# Swapping side chains on a nanobody against an MmcQ/YjbR family protein

The surface covered by this nanobody lay on an MmcQ/YjbR family DNA-binding protein from Bacilli. Its helices presented leucines and a tryptophan among acidic side chains, and nearby loops added polar groups. All structures and effects on binding described here came from computational prediction, not from experiments.

Target sequence: MITRDELIESITEIFNSQPEYPFKKFPTYAVFRHKRNKKWFAIITDVAKEKIGLSGKEKIDIIGIKLNSDLIALLLTKEGYFPAYHMNKEHWVSISLEAVTKKELLQWVEESYLLTK

Starting nanobody: DVQLVESGGGLVQAGGSLGLSCAASGTNSSRYTAGWYRQAPGKQREMVATSARSGYTVYADSAKGRFTISRDNAKNTVYLQMNSLKPEDTAVYYCNYVTGGGGDREQNYWGQGTQVTVSS

Predicted starting complex, target first:
Amino acid sequence: MITRDELIESITEIFNSQPEYPFKKFPTYAVFRHKRNKKWFAIITDVAKEKIGLSGKEKIDIIGIKLNSDLIALLLTKEGYFPAYHMNKEHWVSISLEAVTKKELLQWVEESYLLTK
Amino acid sequence: DVQLVESGGGLVQAGGSLGLSCAASGTNSSRYTAGWYRQAPGKQREMVATSARSGYTVYADSAKGRFTISRDNAKNTVYLQMNSLKPEDTAVYYCNYVTGGGGDREQNYWGQGTQVTVSS
């Protein structure tokens, strides 16, 4: 299990990419994008559990990443993956930081990075 | 122009093993997500295994623990090793390469398929 700050640090170091905080209303929401083409490959936010079909109203940290559509469909059958929150569901999937390992999270970020490169 | 050629199918007894290959031409393997699908008579085609660009692999529940997808980038080839085969694994197996996505149009490339028949 990885914290939000640890994940941000890891993405910054591994992908040599600085987080951006473009949302004044949500100053902790971090976006990672490619320098060359400006495409986003990761966004770290939070969501109330009830909004993604979980019990409770507390907020949990999530990361949104881009994947190919059939892979998204397969992952949505697994715990910790859910339809993109406030992002295009055909291209993005949301992942709970508490539900998957650090290794798995960083592997999916790498996939999103390569897909959008 | 991407061309995919599957091989390695055949007849095998239940409990046996079989290795499938998919040789690709006209592509850079680092730019493709590769996968194996299967289609049994009267059923819809289903994903069995996928190997993401990063090398991370994901399996359908029906294949997990028995099948292994792998890549050899030097040979531009993706493999599916199938162990502990059951009659319900009988199907035509297709390899698939996907380019694009992430905001760009996805392009899917398919081989012609290779028959796997598992006898009881």

The binder's CDR2 loop rested on the helices around target Trp108 and Glu111, while CDR3 ran past target Asn68. Each mutant was made from and compared with the reference, the best design up to that point.

## Gly102Asp

Gly102Asp, in CDR3, was inferior to the starting design by the score. Glycine's backbone had hydrogen-bonded to target Lys66, whereas aspartate only grazed that residue and target Lys39. Binder Gly100 also lost its bond to target Asn68, and binder Asp104 its salt bridge to Lys39, suggesting a disturbed loop.

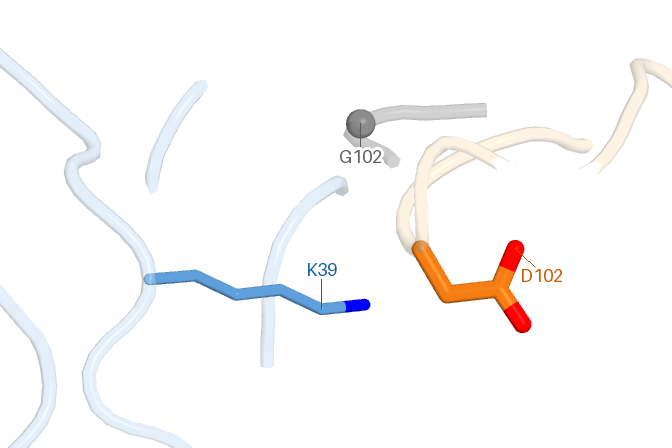
Gly102Asp near target Lys39, with the old binder laid onto the new pose (old side chain gray, new one orange, target residues blue). Throughout, dashed lines are the polar contacts of just the one model drawn; the discussion ignores those that don't recur across predictions.

## Gly100Asn

The score rated the CDR3 mutant Gly100Asn far inferior. Glycine had bonded through its backbone to target Asn68, but the mutant could not be placed reliably. Glycine allows backbone angles that other residues resist, which may have mattered here.

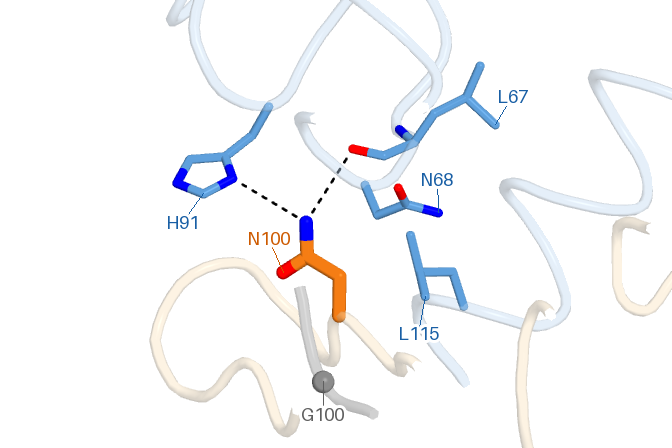
Gly100Asn with target Leu67, Asn68, His91 and Leu115.

## Ser54Asp

In CDR2, Ser54Asp proved far inferior by the score. Serine had rested against target Glu110 and hydrogen-bonded to Glu111 through both backbone and side chain. The mutant's position was uncertain, although repulsion between aspartate and those glutamates was a plausible cause.

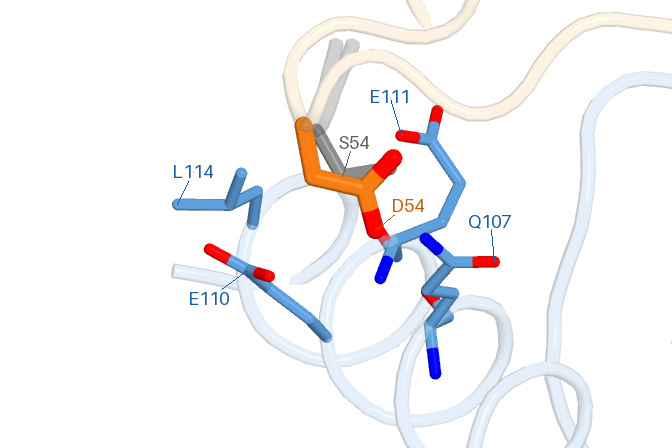
Ser54Asp laid onto the earlier design's pose, with target Gln107, Glu110, Glu111 and Leu114.

## Arg53Thr and Gly101Ile

Pairing Arg53Thr in CDR2 with Gly101Ile in CDR3 gave an inferior score. Threonine kept hydrogen bonding to target Glu111 and contact with Leu115, but lacked arginine's salt bridge to Glu111, its bond to target Asn68 and some of its packing. Isoleucine settled against Asn68 and Leu115, which glycine had only brushed, while binder Gly100 and Asp104 lost their polar links. Neither swap could be blamed alone.

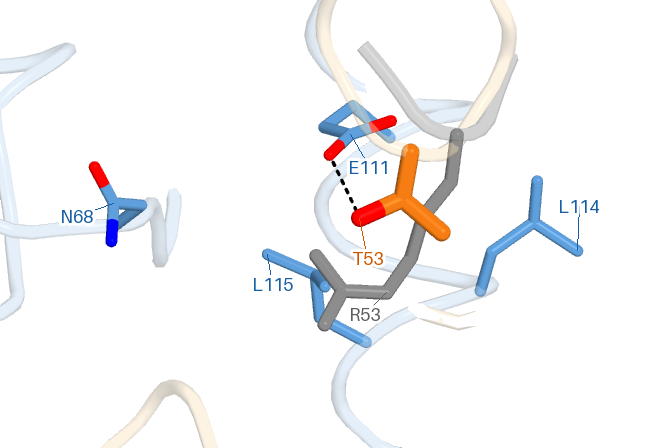
Arg53Thr with target Asn68, Glu111, Leu114 and Leu115.

## Gly100Arg

Gly100Arg was far inferior by the score. In place of glycine's backbone bond to target Asn68, there was no dependable arrangement to inspect. A long, charged side chain may have been hard for this loop to accommodate.

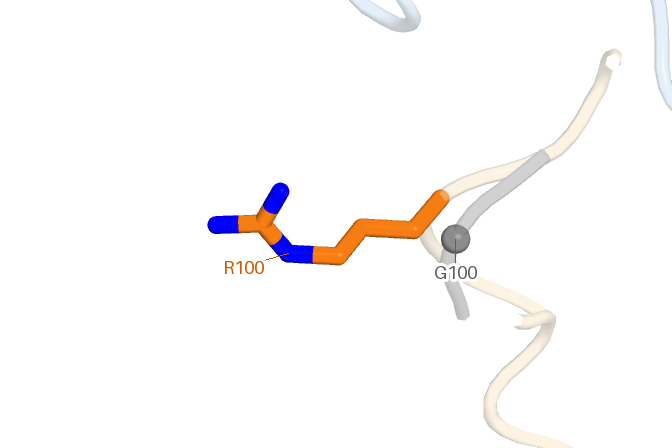
Gly100Arg, with no target residue near enough to draw.

## Arg31Lys and Arg53Val

Together, Arg31Lys and Arg53Val were superior by the score, and this mutant became the reference. In CDR1, lysine leaned on target Leu115, where arginine had made no lasting contact. In CDR2, valine kept the backbone bond to target Glu111 and packing against Glu111 and Leu114, while giving up the salt bridge, the bond to target Asn68 and contact with Leu115. The salt bridge thus seemed dispensable, and a compact hydrophobic group may have suited Leu114, but the two swaps' contributions could not be separated.

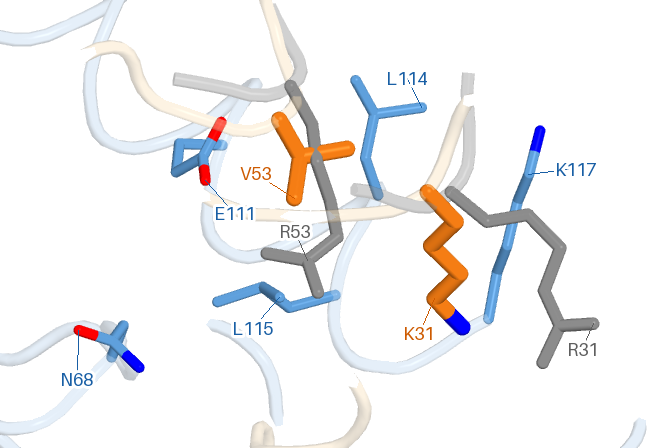
Arg53Val and Arg31Lys with target Asn68, Glu111, Leu114, Leu115 and Lys117.

## Ala52Leu

By the score, Ala52Leu in CDR2 was inferior to the new reference. Alanine had touched only target Glu111, and leucine also reached Leu71 and Trp108. However, binder Val53 lost its backbone bond and packing with Glu111, and binder Lys31 left target Leu115. The added bulk may have cost its neighbors more than it contributed.

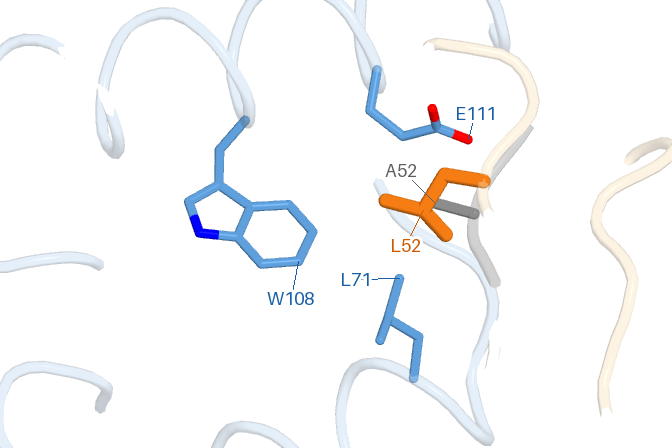
Ala52Leu with target Leu71, Trp108 and Glu111.

## Glu106Leu

A far inferior score followed the CDR3 swap Glu106Leu. Glutamate had lain against target Asn68 and Ser69, hydrogen-bonding to the serine's backbone and side chain. Leucine, whose side chain cannot form such bonds, retained only the Asn68 contact, and binder Ser54 lost a bond to target Glu111. This target loop appeared to need a polar partner.

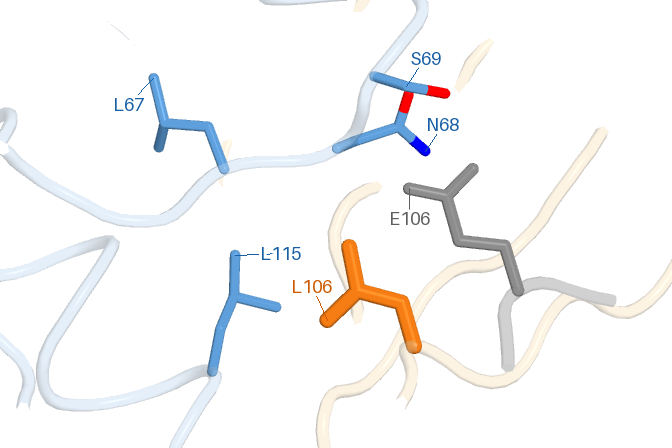
Glu106Leu with target Leu67, Asn68, Ser69 and Leu115.

## Ser54Leu

Ser54Leu left the score about level and was not kept. Leucine preserved the backbone bond to target Glu111 and traded serine's side-chain bond for contact with target Leu114. Hydrophobic packing may have offset the missing hydroxyl.

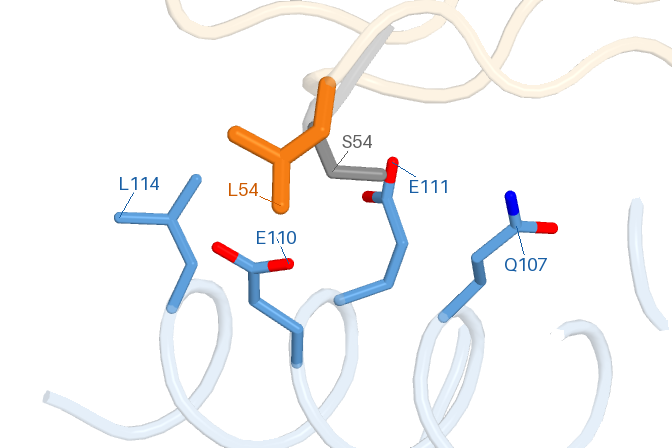
Ser54Leu with target Gln107, Glu110, Glu111 and Leu114.

## Ser54Asn and Glu106Tyr

The mutant carrying Ser54Asn and Glu106Tyr was far inferior by the score. It replaced side chains that had hydrogen-bonded to target Glu111 and Ser69, respectively. No trustworthy pose emerged, so contacts could not show which swap did the damage.

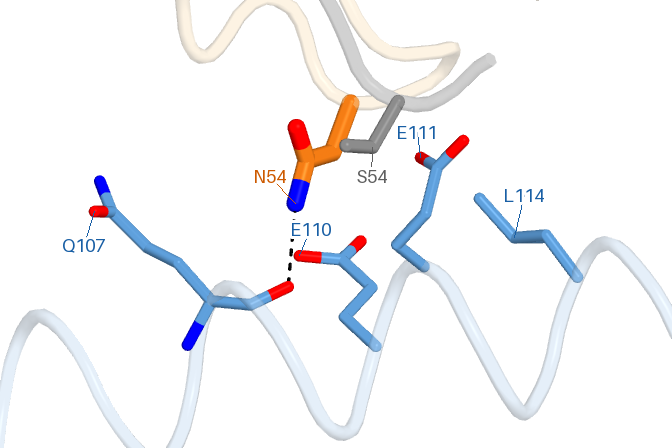
Ser54Asn with target Gln107, Glu110, Glu111 and Leu114.

## Ser54Lys

With Ser54Lys, the score was essentially unchanged, and the reference stood. Lysine gave up serine's side-chain bond to target Glu111 but formed a salt bridge with target Glu110 and touched Leu114. Binder Val53 meanwhile lost its packing against Glu111 and Leu114, perhaps canceling the benefit of the paired charges.

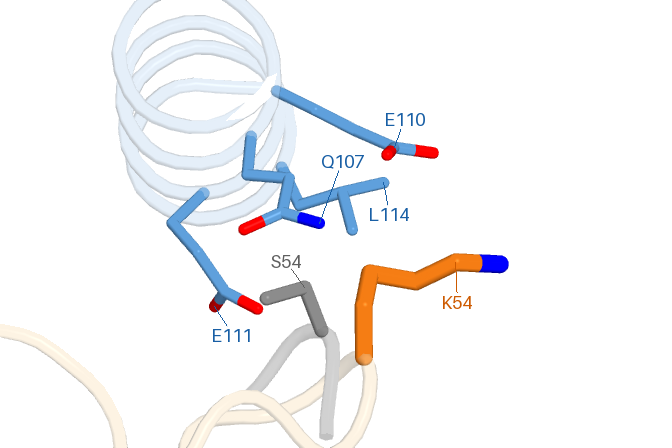
Ser54Lys with target Gln107, Glu110, Glu111 and Leu114.

## Tyr56Leu

The CDR2 swap Tyr56Leu was superior by the score and joined Lys31 and Val53 in the reference. Tyrosine had lain against target Gln107 and Trp108 and hydrogen-bonded to Glu110. Leucine dropped that bond, kept the packing and also touched target Glu104. New hydrogen bonds linked binder Thr33, Ser54 and Gly102 to target Glu111, Gln107 and Leu67, respectively, although some packing elsewhere was lost. The smaller side chain may have let CDR2 sit more comfortably on the helix.

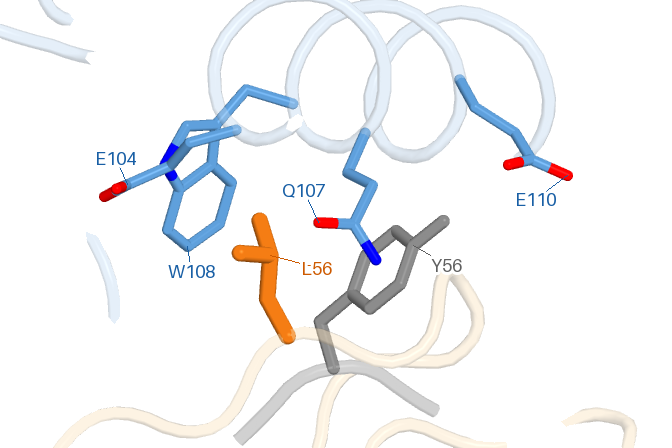
Tyr56Leu with target Glu104, Gln107, Trp108 and Glu110.

## Gly100Asn on the Leu56 reference

On this reference, Gly100Asn was inferior by the score. Asparagine rested against target Leu115, which glycine had hardly reached. Yet binder Gly102 lost its backbone bond to target Leu67, and binder Asp104 its salt bridge to target Lys39, hinting that the side chain displaced other parts of CDR3.

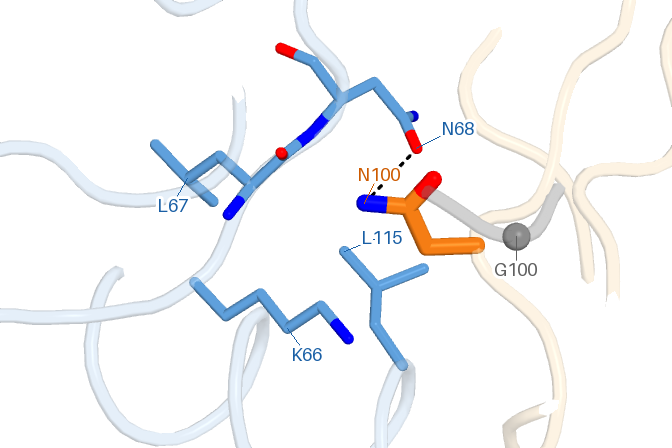
Gly100Asn with target Lys66, Leu67, Asn68 and Leu115.

## Gly100Asn and Gly102Pro

Combining Gly100Asn with Gly102Pro roughly tied the reference by the score, and neither swap was retained. Asparagine again met target Leu115, while proline lost glycine's backbone bonds to target Lys66 and Leu67. Binder Asp104 gained a salt bridge to Lys66. Since asparagine alone had been inferior, proline apparently compensated, possibly by reshaping the loop.

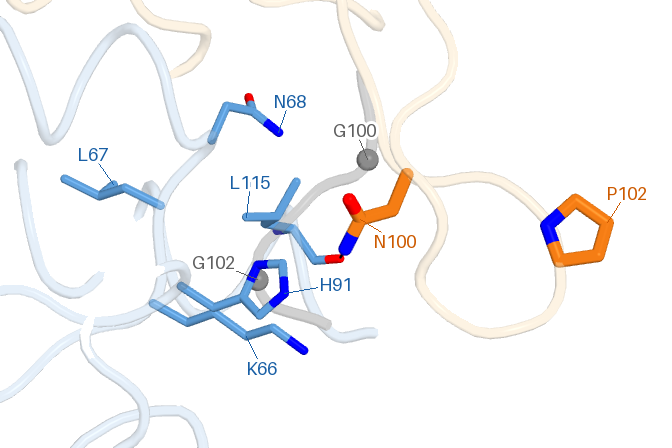
Gly100Asn and Gly102Pro with target Lys66, Leu67, Asn68, His91 and Leu115.

## Ala52Leu on the Leu56 reference

Ala52Leu earned a superior score on this reference and was carried forward. As before, leucine added target Leu71 and Trp108 to alanine's contact with Glu111. This time binder Val53 kept its backbone bond, and binder Val58 gained packing against target Leu71 and Lys78, although some hydrogen bonds elsewhere disappeared. Only Tyr56Leu distinguished the two backgrounds, so removing the ring may have made room for leucine to use this hydrophobic patch.

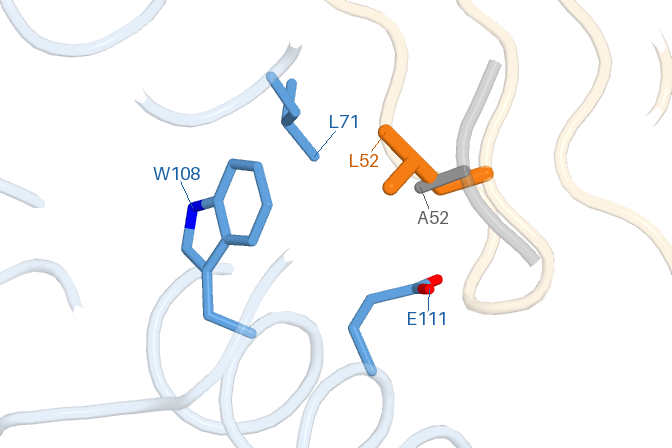
Ala52Leu with target Leu71, Trp108 and Glu111.

## Gly102Pro

Gly102Pro alone scored on a par with the reference and was not adopted. Glycine's backbone had bonded to target Lys66 and Asn68, whereas proline merely skimmed Asn68. The contacts did not explain why this loss cost so little.

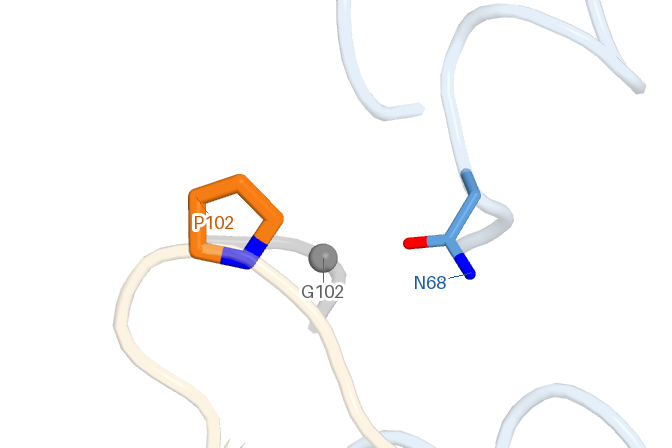
Gly102Pro near target Asn68, with the old binder laid onto the new pose.

## The final design and the target's preferences

The best design carried Arg31Lys, Ala52Leu, Arg53Val and Tyr56Leu. It was far superior to the start by the score, and its interface was predicted with confidence.

Final nanobody: DVQLVESGGGLVQAGGSLGLSCAASGTNSSKYTAGWYRQAPGKQREMVATSLVSGLTVYADSAKGRFTISRDNAKNTVYLQMNSLKPEDTAVYYCNYVTGGGGDREQNYWGQGTQVTVSS

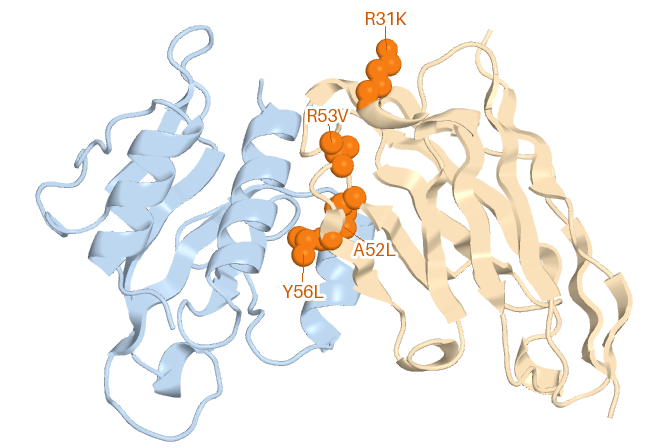
The final complex, with the target pale blue, the binder pale orange and side chains that differ from the start as orange spheres.

The predictions favored an aliphatic CDR2 face, with binder Leu52, Leu56 and Val58 around target Trp108 and binder Val53 against target Leu114. Leu52 helped when position 56 held leucine and hurt when it held tyrosine. Binder positions 53 and 54 held target Glu111 through backbone bonds, and 54 accepted serine, leucine or lysine but not aspartate. Binder Lys31 had no steady final contact, leaving its value unresolved.

Around this core, the favored design paired binder Tyr37 with target Asp70, binder Tyr59 and Asp61 with target Lys78, and binder Asp104 with target Lys39, though none of these positions was varied. In CDR3, the predictions preferred glycine at 100, glycine or proline at 102, and glutamate at 106, even though that glutamate was not among the final contacts. They argued against acidic side chains at binder positions 54 and 102, leucine at 106, and enlarging position 100 on its own.